Interviewer: The target is a DUF397 domain-containing protein from Bacteria, and the binder is a nanobody. Residues are numbered straight along each chain.
Target sequence: MPLDWTRVMDRYDGGVRIPTVAGGKTLEITGVDDTGVHIRNSLWRDVLAREHLEKAAGLIESDRMSRHAGLFVEEYRALVADVRATSAAHVLKDLGYLE
Starting nanobody: QVQLQESGGGLVQAGGSLRLSCAASGSISNIFYMGWYRQAPGKEREFVAAILSSGRTIYADSVKGRFTISRDNAKNTVYLQMNSLKPEDTAVYYCAVRTVGPVPKLYWGQGTQVTVSS

The two are predicted to dock like this:
Amino acid sequence: MPLDWTRVMDRYDGGVRIPTVAGGKTLEITGVDDTGVHIRNSLWRDVLAREHLEKAAGLIESDRMSRHAGLFVEEYRALVADVRATSAAHVLKDLGYLE
Amino acid sequence: QVQLQESGGGLVQAGGSLRLSCAASGSISNIFYMGWYRQAPGKEREFVAAILSSGRTIYADSVKGRFTISRDNAKNTVYLQMNSLKPEDTAVYYCAVRTVGPVPKLYWGQGTQVTVSS
Repeated sequence: MPLDWTRVMDRYDGGVRIPTVAGGKTLEITGVDDTGVHIRNSLWRDVLAREHLEKAAGLIESDRMSRHAGLFVEEYRALVADVRATSAAHVLKDLGYLE
Repeated sequence: QVQLQESGGGLVQAGGSLRLSCAASGSISNIFYMGWYRQAPGKEREFVAAILSSGRTIYADSVKGRFTISRDNAKNTVYLQMNSLKPEDTAVYYCAVRTVGPVPKLYWGQGTQVTVSS
């Protein structure tokens, strides 16, 4: 099943802080729109593109990417996008795609 | 296609050690990582450790500091040294190989039983 973007928009509407994969810290989601999930920390701001999150979720559900966060990050860099793989892991874990 | 043959499983007392081996053969030119998963009865298969083609290693938190993964590139063989074994490490251990390409593939071995008695 493709990632349900309506669910993503409902989950992140108005912003939220989510736990990092390792725990002990949080990722700030400042908002969400049709183009992606907007994120920041004290050092930078960025957008996790909708198309990247949808591709990664699809690969996970077809058993073409791992659900373990450490492997996911390496596979995401190779198969999806070479930036913000760790932030993508936090979001996809929060959405139930990673262990 | 990739064929995987595990060996080295067995019965061991808690605190003991085992060394697993997995030899890969066939179409192995595009390996992204080689690694190990395990499955205990009634549980889902879980990641244990991997070594990427770059040489970088990744471990599940439950085995960090106790297990070491290594690779012999000349033999296309990956090893899992398992020290300080606990009864909760009891499982069938599966070798896995991930290849890269337009459709990344994951290949599995047949599994080798590891039983850790208390």
How does the starting design sit on the target?

Designer: The model can't place it with any confidence, so no contact can be named yet. The structures are modelled, and whether a step counts as better or worse also rests on a computed prediction of the interface. Nothing here is measured, and whether any of these designs really binds is unknown.

Interviewer: The first step makes three edits: R to Y at position 56 and I to V at position 58, both in CDR2, and P to Y at position 104 in CDR3. How do you rate them for affinity?

Designer: Negative, most likely: the predicted affinity is plainly worse, so the starting design stays the best design so far. R56 gives up a positive charge for a neutral aromatic ring, I58 loses a little bulk, and P104 becomes a large aromatic. Neither version has a dependable pose, so the contacts can't say which change matters.

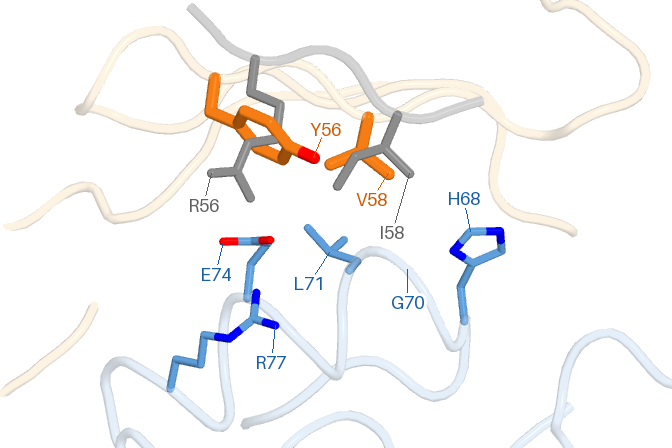
The edits I58V and R56Y near the target's H68, G70, L71, E74 and R77, with the old side chains gray, the new ones orange and the target's residues blue. Throughout, dashed lines are the polar contacts of just the one model drawn; the text counts only contacts that most of the models share.

Interviewer: The next step, from the same design, puts E at position 56 in place of R, F at position 59 in place of Y, and Y at position 106 in place of L. Would you expect that to destabilise the complex?

Designer: Yes, the complex is predicted to be destabilised, by a plain margin, and the edits are dropped. In CDR2, R56E reverses a charge and Y59F removes a hydroxyl. In CDR3, L106Y swaps an aliphatic side chain for a larger aromatic one. The pose is again too uncertain to assign a cause.

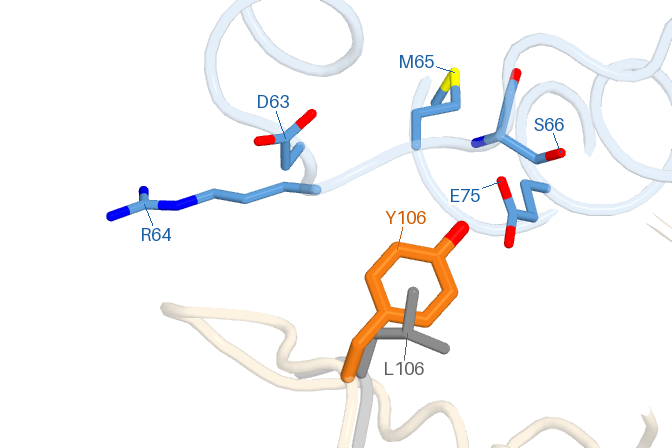
The edit L106Y, drawn with the target's D63, R64, M65, S66 and E75.

Interviewer: Now L to R at position 52 in CDR2, with R to M at position 98 in CDR3. Helps, hurts, or neutral?

Designer: Hurts, according to the prediction, and plainly so; the starting design still leads. One edit adds a positive charge and the other removes one, so the total charge is unchanged but its location moves. Without a trustworthy pose before or after, the two effects can't be separated.

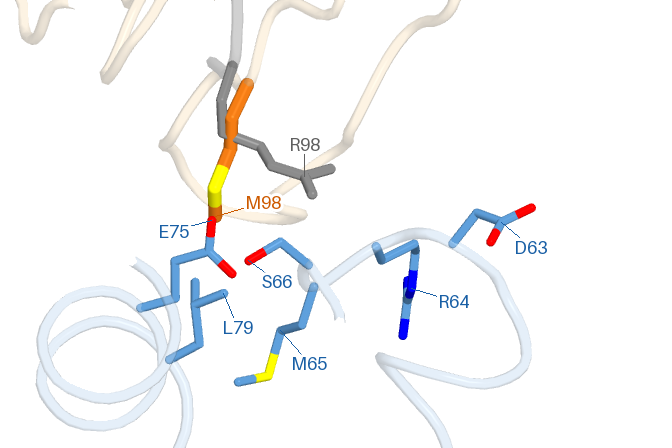
The edit R98M, drawn with the target's D63, R64, M65, S66, E75 and L79.

Interviewer: Position 52 comes up again, this time L to F, together with V to L at position 103 in CDR3. How do you rate the pair for affinity?

Designer: Positive, most likely: the predicted affinity is plainly better, and both edits are carried forward. F52 now rests against the target's L71 and E74, while L103 makes no lasting contact with the target. A broad aromatic ring probably suits the surface around L71, but the edits arrive together, so F52 can't take all the credit.

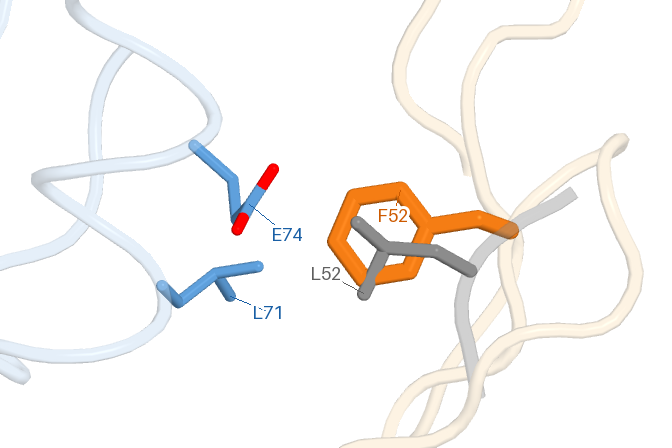
The edit L52F beside the target's L71 and E74.

Interviewer: From that design, the step is I to T at position 28 in CDR1, with R to A at position 56 and I to V at position 58. Does this destabilise the complex?

Designer: No, the complex is predicted to be stabilised, by a plain margin, and all three edits are kept. That is despite a real loss: R56 forms a salt bridge with the target's E74, and A56 only grazes it. I58 has loose contact with H68, G70, L71 and E74, whereas V58 sits firmly against G70. Position 28 touches nothing steadily in either version.

Elsewhere, Y33 gains a hydrogen bond to S66, L103 settles on R64, and the side chain of R98 moves its hydrogen bond from the backbone of R64 to that of D63. These gains may outweigh the lost salt bridge, though no single edit can be credited.

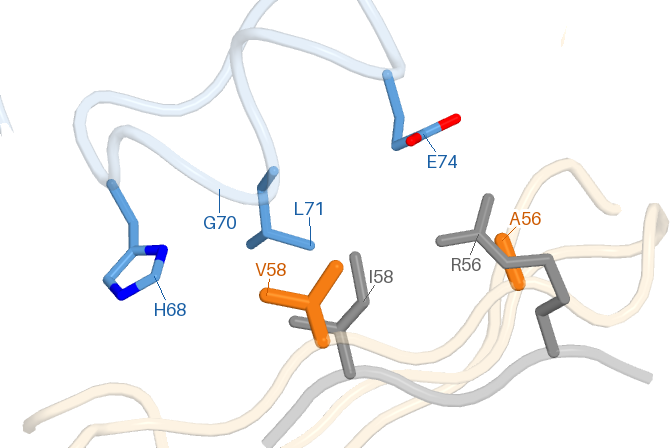
The edits I58V and R56A beside the target's H68, G70, L71 and E74.

Interviewer: Next, F to Y at position 32 in CDR1 and F to M at position 52. Helps, hurts, or neutral?

Designer: Hurts, and the predicted drop is large, so the best design so far is unchanged. Before the step, F32 lies on the target's E75 and A78, and F52 on L71 and E74. Afterwards the model has no reliable placement at all. Y32 adds a polar hydroxyl and M52 gives up an aromatic ring; either could weaken the packing, and the step doesn't separate them.

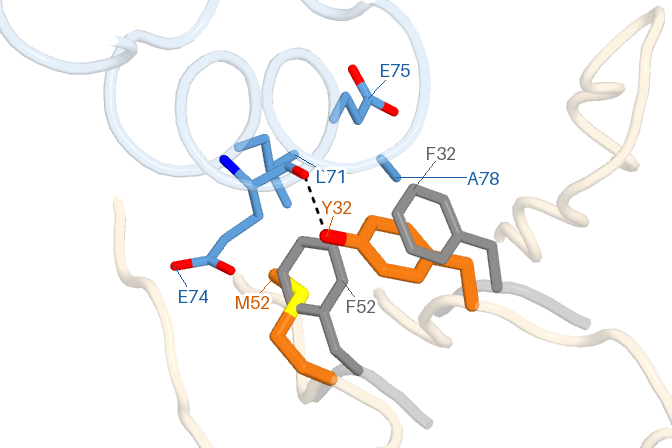
The edits F32Y and F52M beside the target's L71, E74, E75 and A78.

Interviewer: Another three together: A to D at position 50 in CDR2, F to L at position 52, and R to S at position 98. How do you rate them for affinity?

Designer: Negative, most likely, with a large predicted loss, so none is kept. A50 makes slight contact with the target's L71, and F52 covers L71 and E74. R98 does more: it forms a salt bridge with E75, hydrogen-bonds to the backbone of D63 and lies along R64. S98 is short and uncharged, so it can't replace that salt bridge, but the lost pose may owe as much to the other two edits.

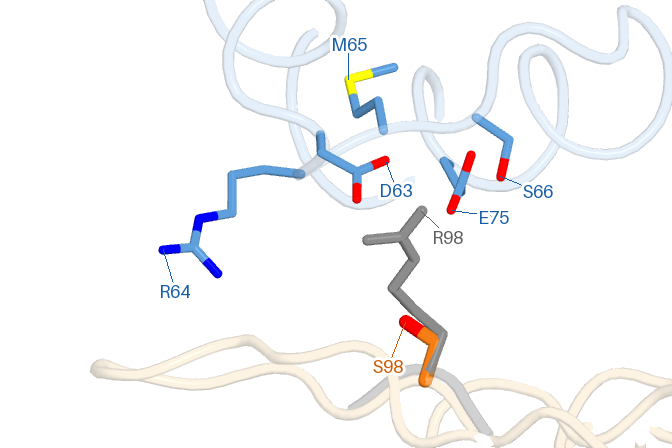
The edit R98S, laid onto the earlier design's pose, with the target's D63, R64, M65, S66 and E75.

Interviewer: What about A to L at position 50 with K to D at position 105 in CDR3? Would you expect them to destabilise the complex?

Designer: Yes, the complex is predicted to be strongly destabilised, and the best design so far stays as it is. A50 has only that slight contact with L71, and K105 just grazes the target's R64. An acid near R64 might look attractive on charge alone, yet the confident pose disappears. The earlier contacts don't explain so large a fall.

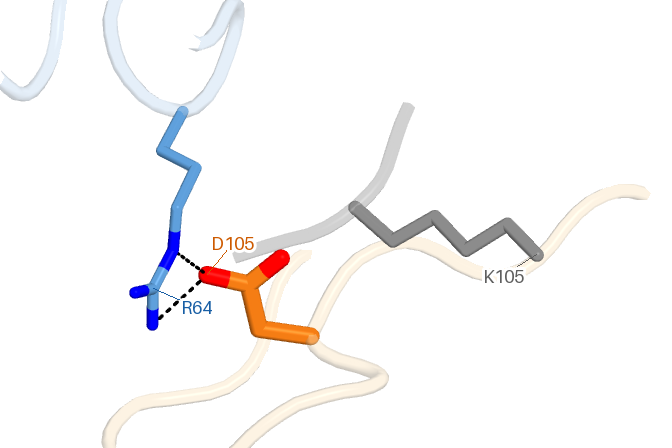
The edit K105D beside the target's R64.

Interviewer: The next step changes N to S at position 30 and F to L at position 32, both in CDR1, and G to D at position 101 in CDR3. Helps, hurts, or neutral?

Designer: Helps, and the predicted gain is large; all three edits join the best design so far. L32 keeps the contacts F32 has with the target's E75 and A78. Position 30 has no steady contact before or after, and D101 gives up a faint touch on L79.

The visible gains are at unchanged residues: F52 now also reaches E75, A56 rests on E74, and V100 lies against L79. The smaller L32 may let the neighbouring loops settle closer, but the other two edits could contribute as well.

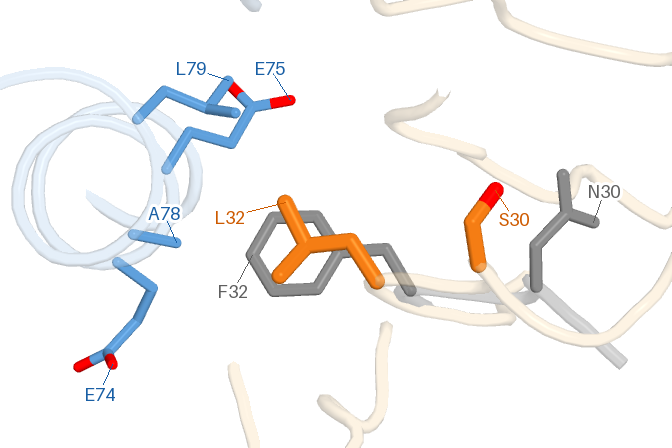
The edits F32L and N30S, drawn with the target's E74, E75, A78 and L79.

Interviewer: Now a single edit: F to A at position 52. How do you rate it for affinity?

Designer: Negative, most likely, with a large predicted loss, so F52 stays. F52 packs against the target's L71, E74 and E75; A52 keeps only E74. A56 also comes away from E74, and the hydrogen bond from R98 shifts from the backbone of D63 to that of R64. Since nothing else is edited, the fall can be put down to this position, probably because alanine is too small to cover the same surface.

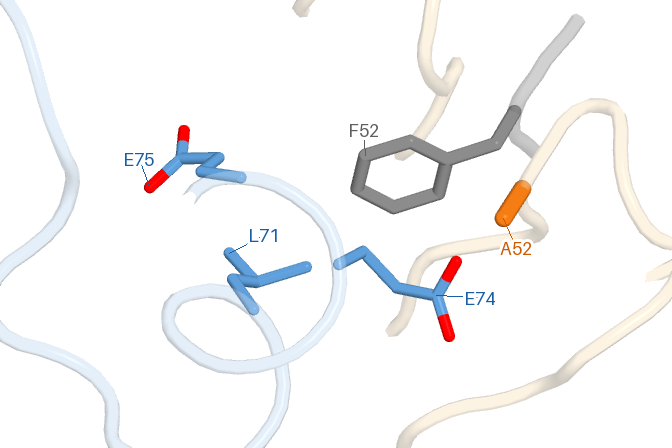
The edit F52A beside the target's L71, E74 and E75.

Interviewer: Then V to N at position 58 with R to D at position 98. Does that destabilise the complex?

Designer: Yes, the complex is predicted to be strongly destabilised, and neither edit is kept. V58 rests on the target's G70, and R98 holds E75, D63 and R64 as before. D98 would put a negative charge where the binder had a positive one facing E75, so repulsion is a likely factor. V58N also swaps a nonpolar side chain for a polar one, and with no reliable pose the shares can't be divided.

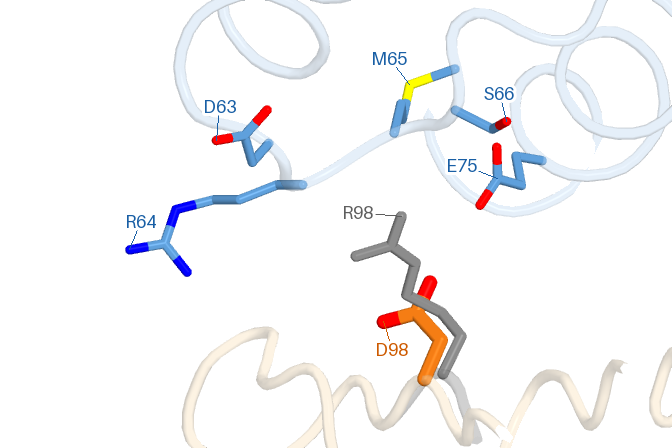
The edit R98D, laid onto the earlier design's pose, with the target's D63, R64, M65, S66 and E75.

Interviewer: Position 98 on its own, then: R to L. Helps, hurts, or neutral?

Designer: Hurts, by a large predicted margin, and R98 remains. L98 still packs on the target's E75, but the salt bridge, the hydrogen bond to the backbone of D63 and the contact with R64 all go. Around it, F52 loses E75, A56 loses E74 and L103 loses R64. This is a lone edit, so the loss belongs to position 98; leucine has bulk but no charge to pair with E75.

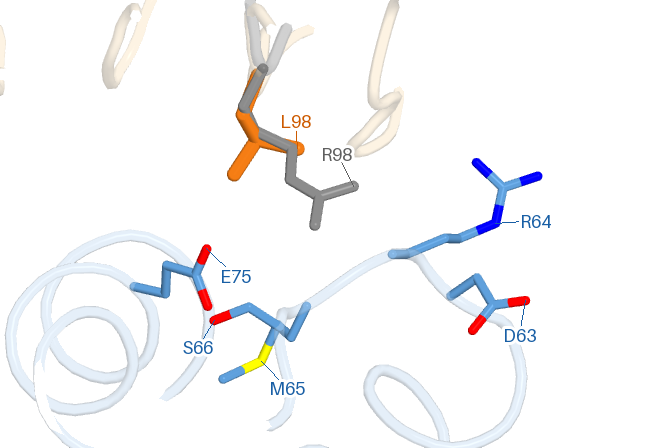
The edit R98L beside the target's D63, R64, M65, S66 and E75.

Interviewer: A bulkier set now: F to N at position 52, V to W at position 58, and L to W at position 103. How do you rate it for affinity?

Designer: Negative, most likely, and the predicted loss is large; the best design so far holds. W58 does reach further than V58, covering the target's L71 and E74 as well as G70. N52, however, replaces broad packing with a hydrogen bond to E74, and W103 has a looser hold on R64 than L103. L32 gains E74, but A56 loses it, and the backbone hydrogen bond from P104 to R64 disappears.

Losing the ring at position 52 is a plausible main cause, in keeping with F52A, though the two tryptophans can't be cleared.

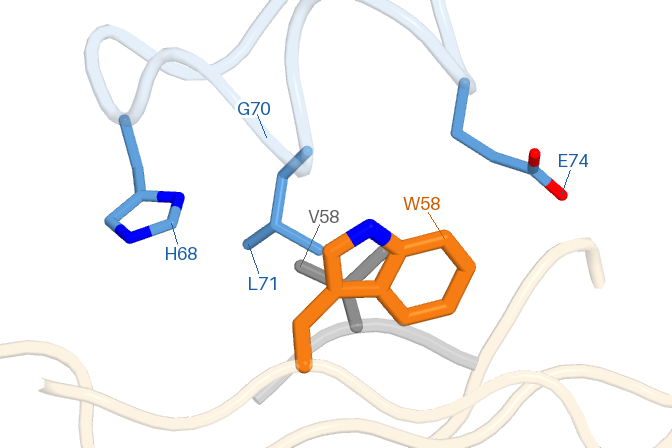
The edit V58W beside the target's H68, G70, L71 and E74.

Interviewer: Next come V to I at position 58, L to G at position 103, and P to L at position 104. Would they destabilise the complex?

Designer: No, the predicted stability stays about the same, and the edits are not carried forward. I58 adds E74 to the contact with G70. L104 reaches the target's L59 while keeping R64 and L79, but the backbone hydrogen bond from P104 to R64 is lost. G103 only brushes R64, L32 comes off E75 and A78, and V100 comes off L79. Gains and losses seem roughly to cancel.

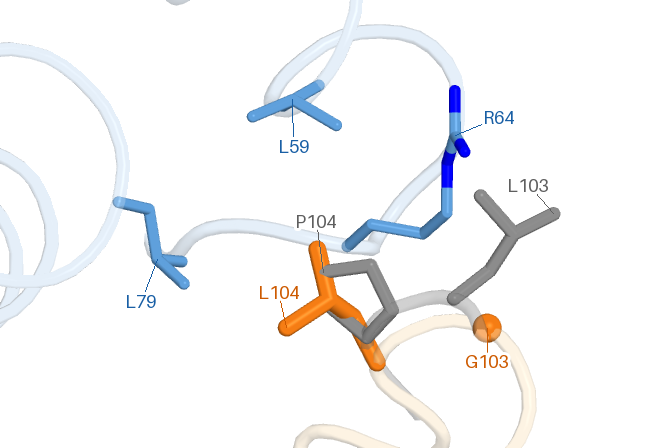
The edits P104L and L103G beside the target's L59, R64 and L79.

Interviewer: Back to position 98 alone, with R to T. Helps, hurts, or neutral?

Designer: Hurts, with another large predicted loss, so R98 stays. T98 makes only faint contact with the target's E75, and the arginine's salt bridge and hydrogen bond are gone. L103 and P104 also stop packing on R64. A new hydrogen bond from Y37 to S66 doesn't make up for it. Threonine is polar but short and uncharged, which probably explains why it can't stand in.

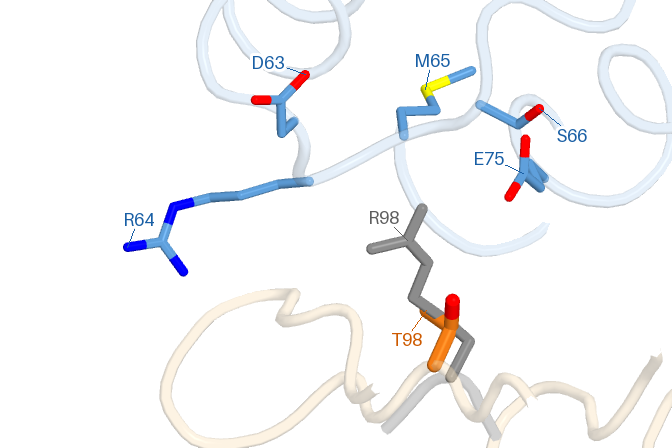
The edit R98T beside the target's D63, R64, M65, S66 and E75.

Interviewer: Another single edit: K to P at position 105. How do you rate it for affinity?

Designer: Positive, most likely: the predicted affinity is plainly better, and P105 is carried forward. K105 has no steady contact in the previous best, while P105 lightly touches the target's D63 and R64. V58 gains L71 and L103 gains L79. Against that, L32 leaves E75, and P104 loses both its packing on R64 and its backbone hydrogen bond there. With contacts moving both ways, they don't settle why the edit is favored.

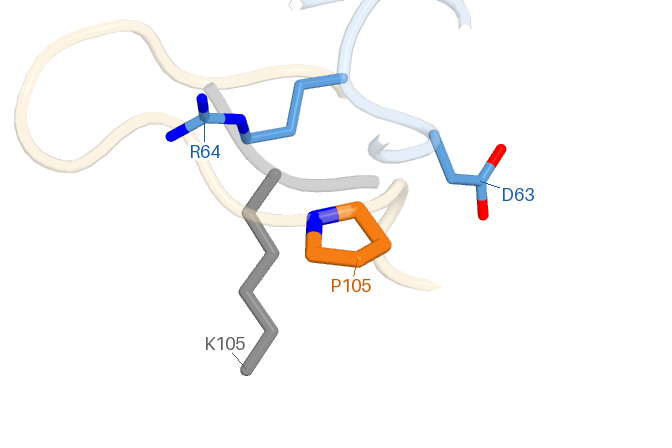
The edit K105P beside the target's D63 and R64.

Interviewer: And Y to F at position 33 in CDR1? Does it destabilise the complex?

Designer: No, the complex is predicted to be stabilised, by a plain margin, and F33 joins the best design so far. Y33 packs on the target's L71 and E75 and hydrogen-bonds to E75. F33 keeps the packing without the hydrogen bond. L32 regains E75, while V58 loses L71. The aromatic ring seems to matter more here than the polar hydroxyl.

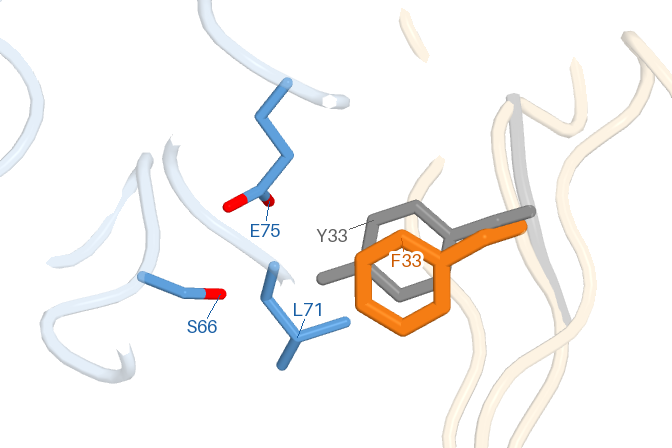
The edit Y33F beside the target's S66, L71 and E75.

Interviewer: Where does that leave the design?

Designer: This last version is the overall best, predicted to be far better than the start and now with a confident modelled interface.
Final nanobody: QVQLQESGGGLVQAGGSLRLSCAASGSTSSILFMGWYRQAPGKEREFVAAIFSSGATVYADSVKGRFTISRDNAKNTVYLQMNSLKPEDTAVYYCAVRTVDPLPPLYWGQGTQVTVSS

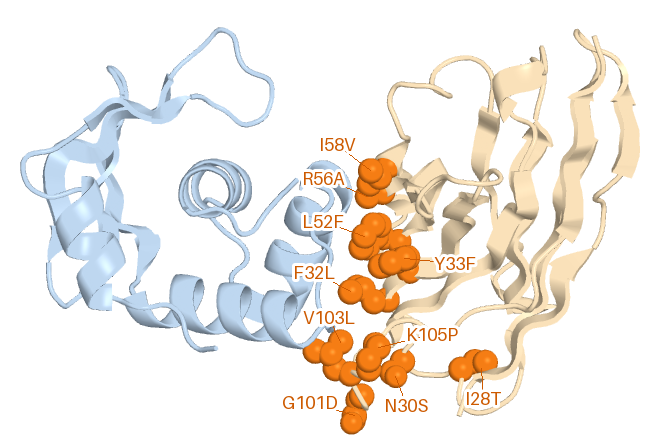
The whole final complex, with the target pale blue, the binder pale orange and the side chains that differ from the start shown as orange spheres.

Interviewer: So what does this target want from a binder?

Designer: The predictions favor a nonpolar surface with one well-placed positive charge. The target offers L71, A78 and L79 for packing, with E74 and E75 alongside and R64 at the edge.

Position 52 wants a large aromatic. F52 covers L71, E74 and E75, and alanine alone costs a great deal; leucine, methionine and asparagine also fall in losing steps, though with other edits. Position 98 wants arginine, for its salt bridge with E75. Leucine and threonine each fail there alone, and serine and aspartate fail in company.

In CDR1, phenylalanine is favored over tyrosine at position 33, so a hydrogen bond isn't always worth keeping. L32 suits E75, A78 and L79, but it arrives with other edits, so the case for it is softer.

At position 58, a modest aliphatic such as valine or isoleucine fits against G70; asparagine and tryptophan appear only in losing combinations. A56 packs on E74, and its arrival in a winning step suggests that a salt bridge there isn't essential. V100 and L103 add packing on L79, with L103 also on R64, although the step containing L103G comes out about even. F47, in the framework, is never edited and packs on H68 and L71, so it is sensible to leave it alone. Proline is favored over lysine at position 105, for reasons the contacts leave open.

What to avoid, then, is shrinking F52, removing the charge of R98, or assuming that more contact at one position will repair a loss at another.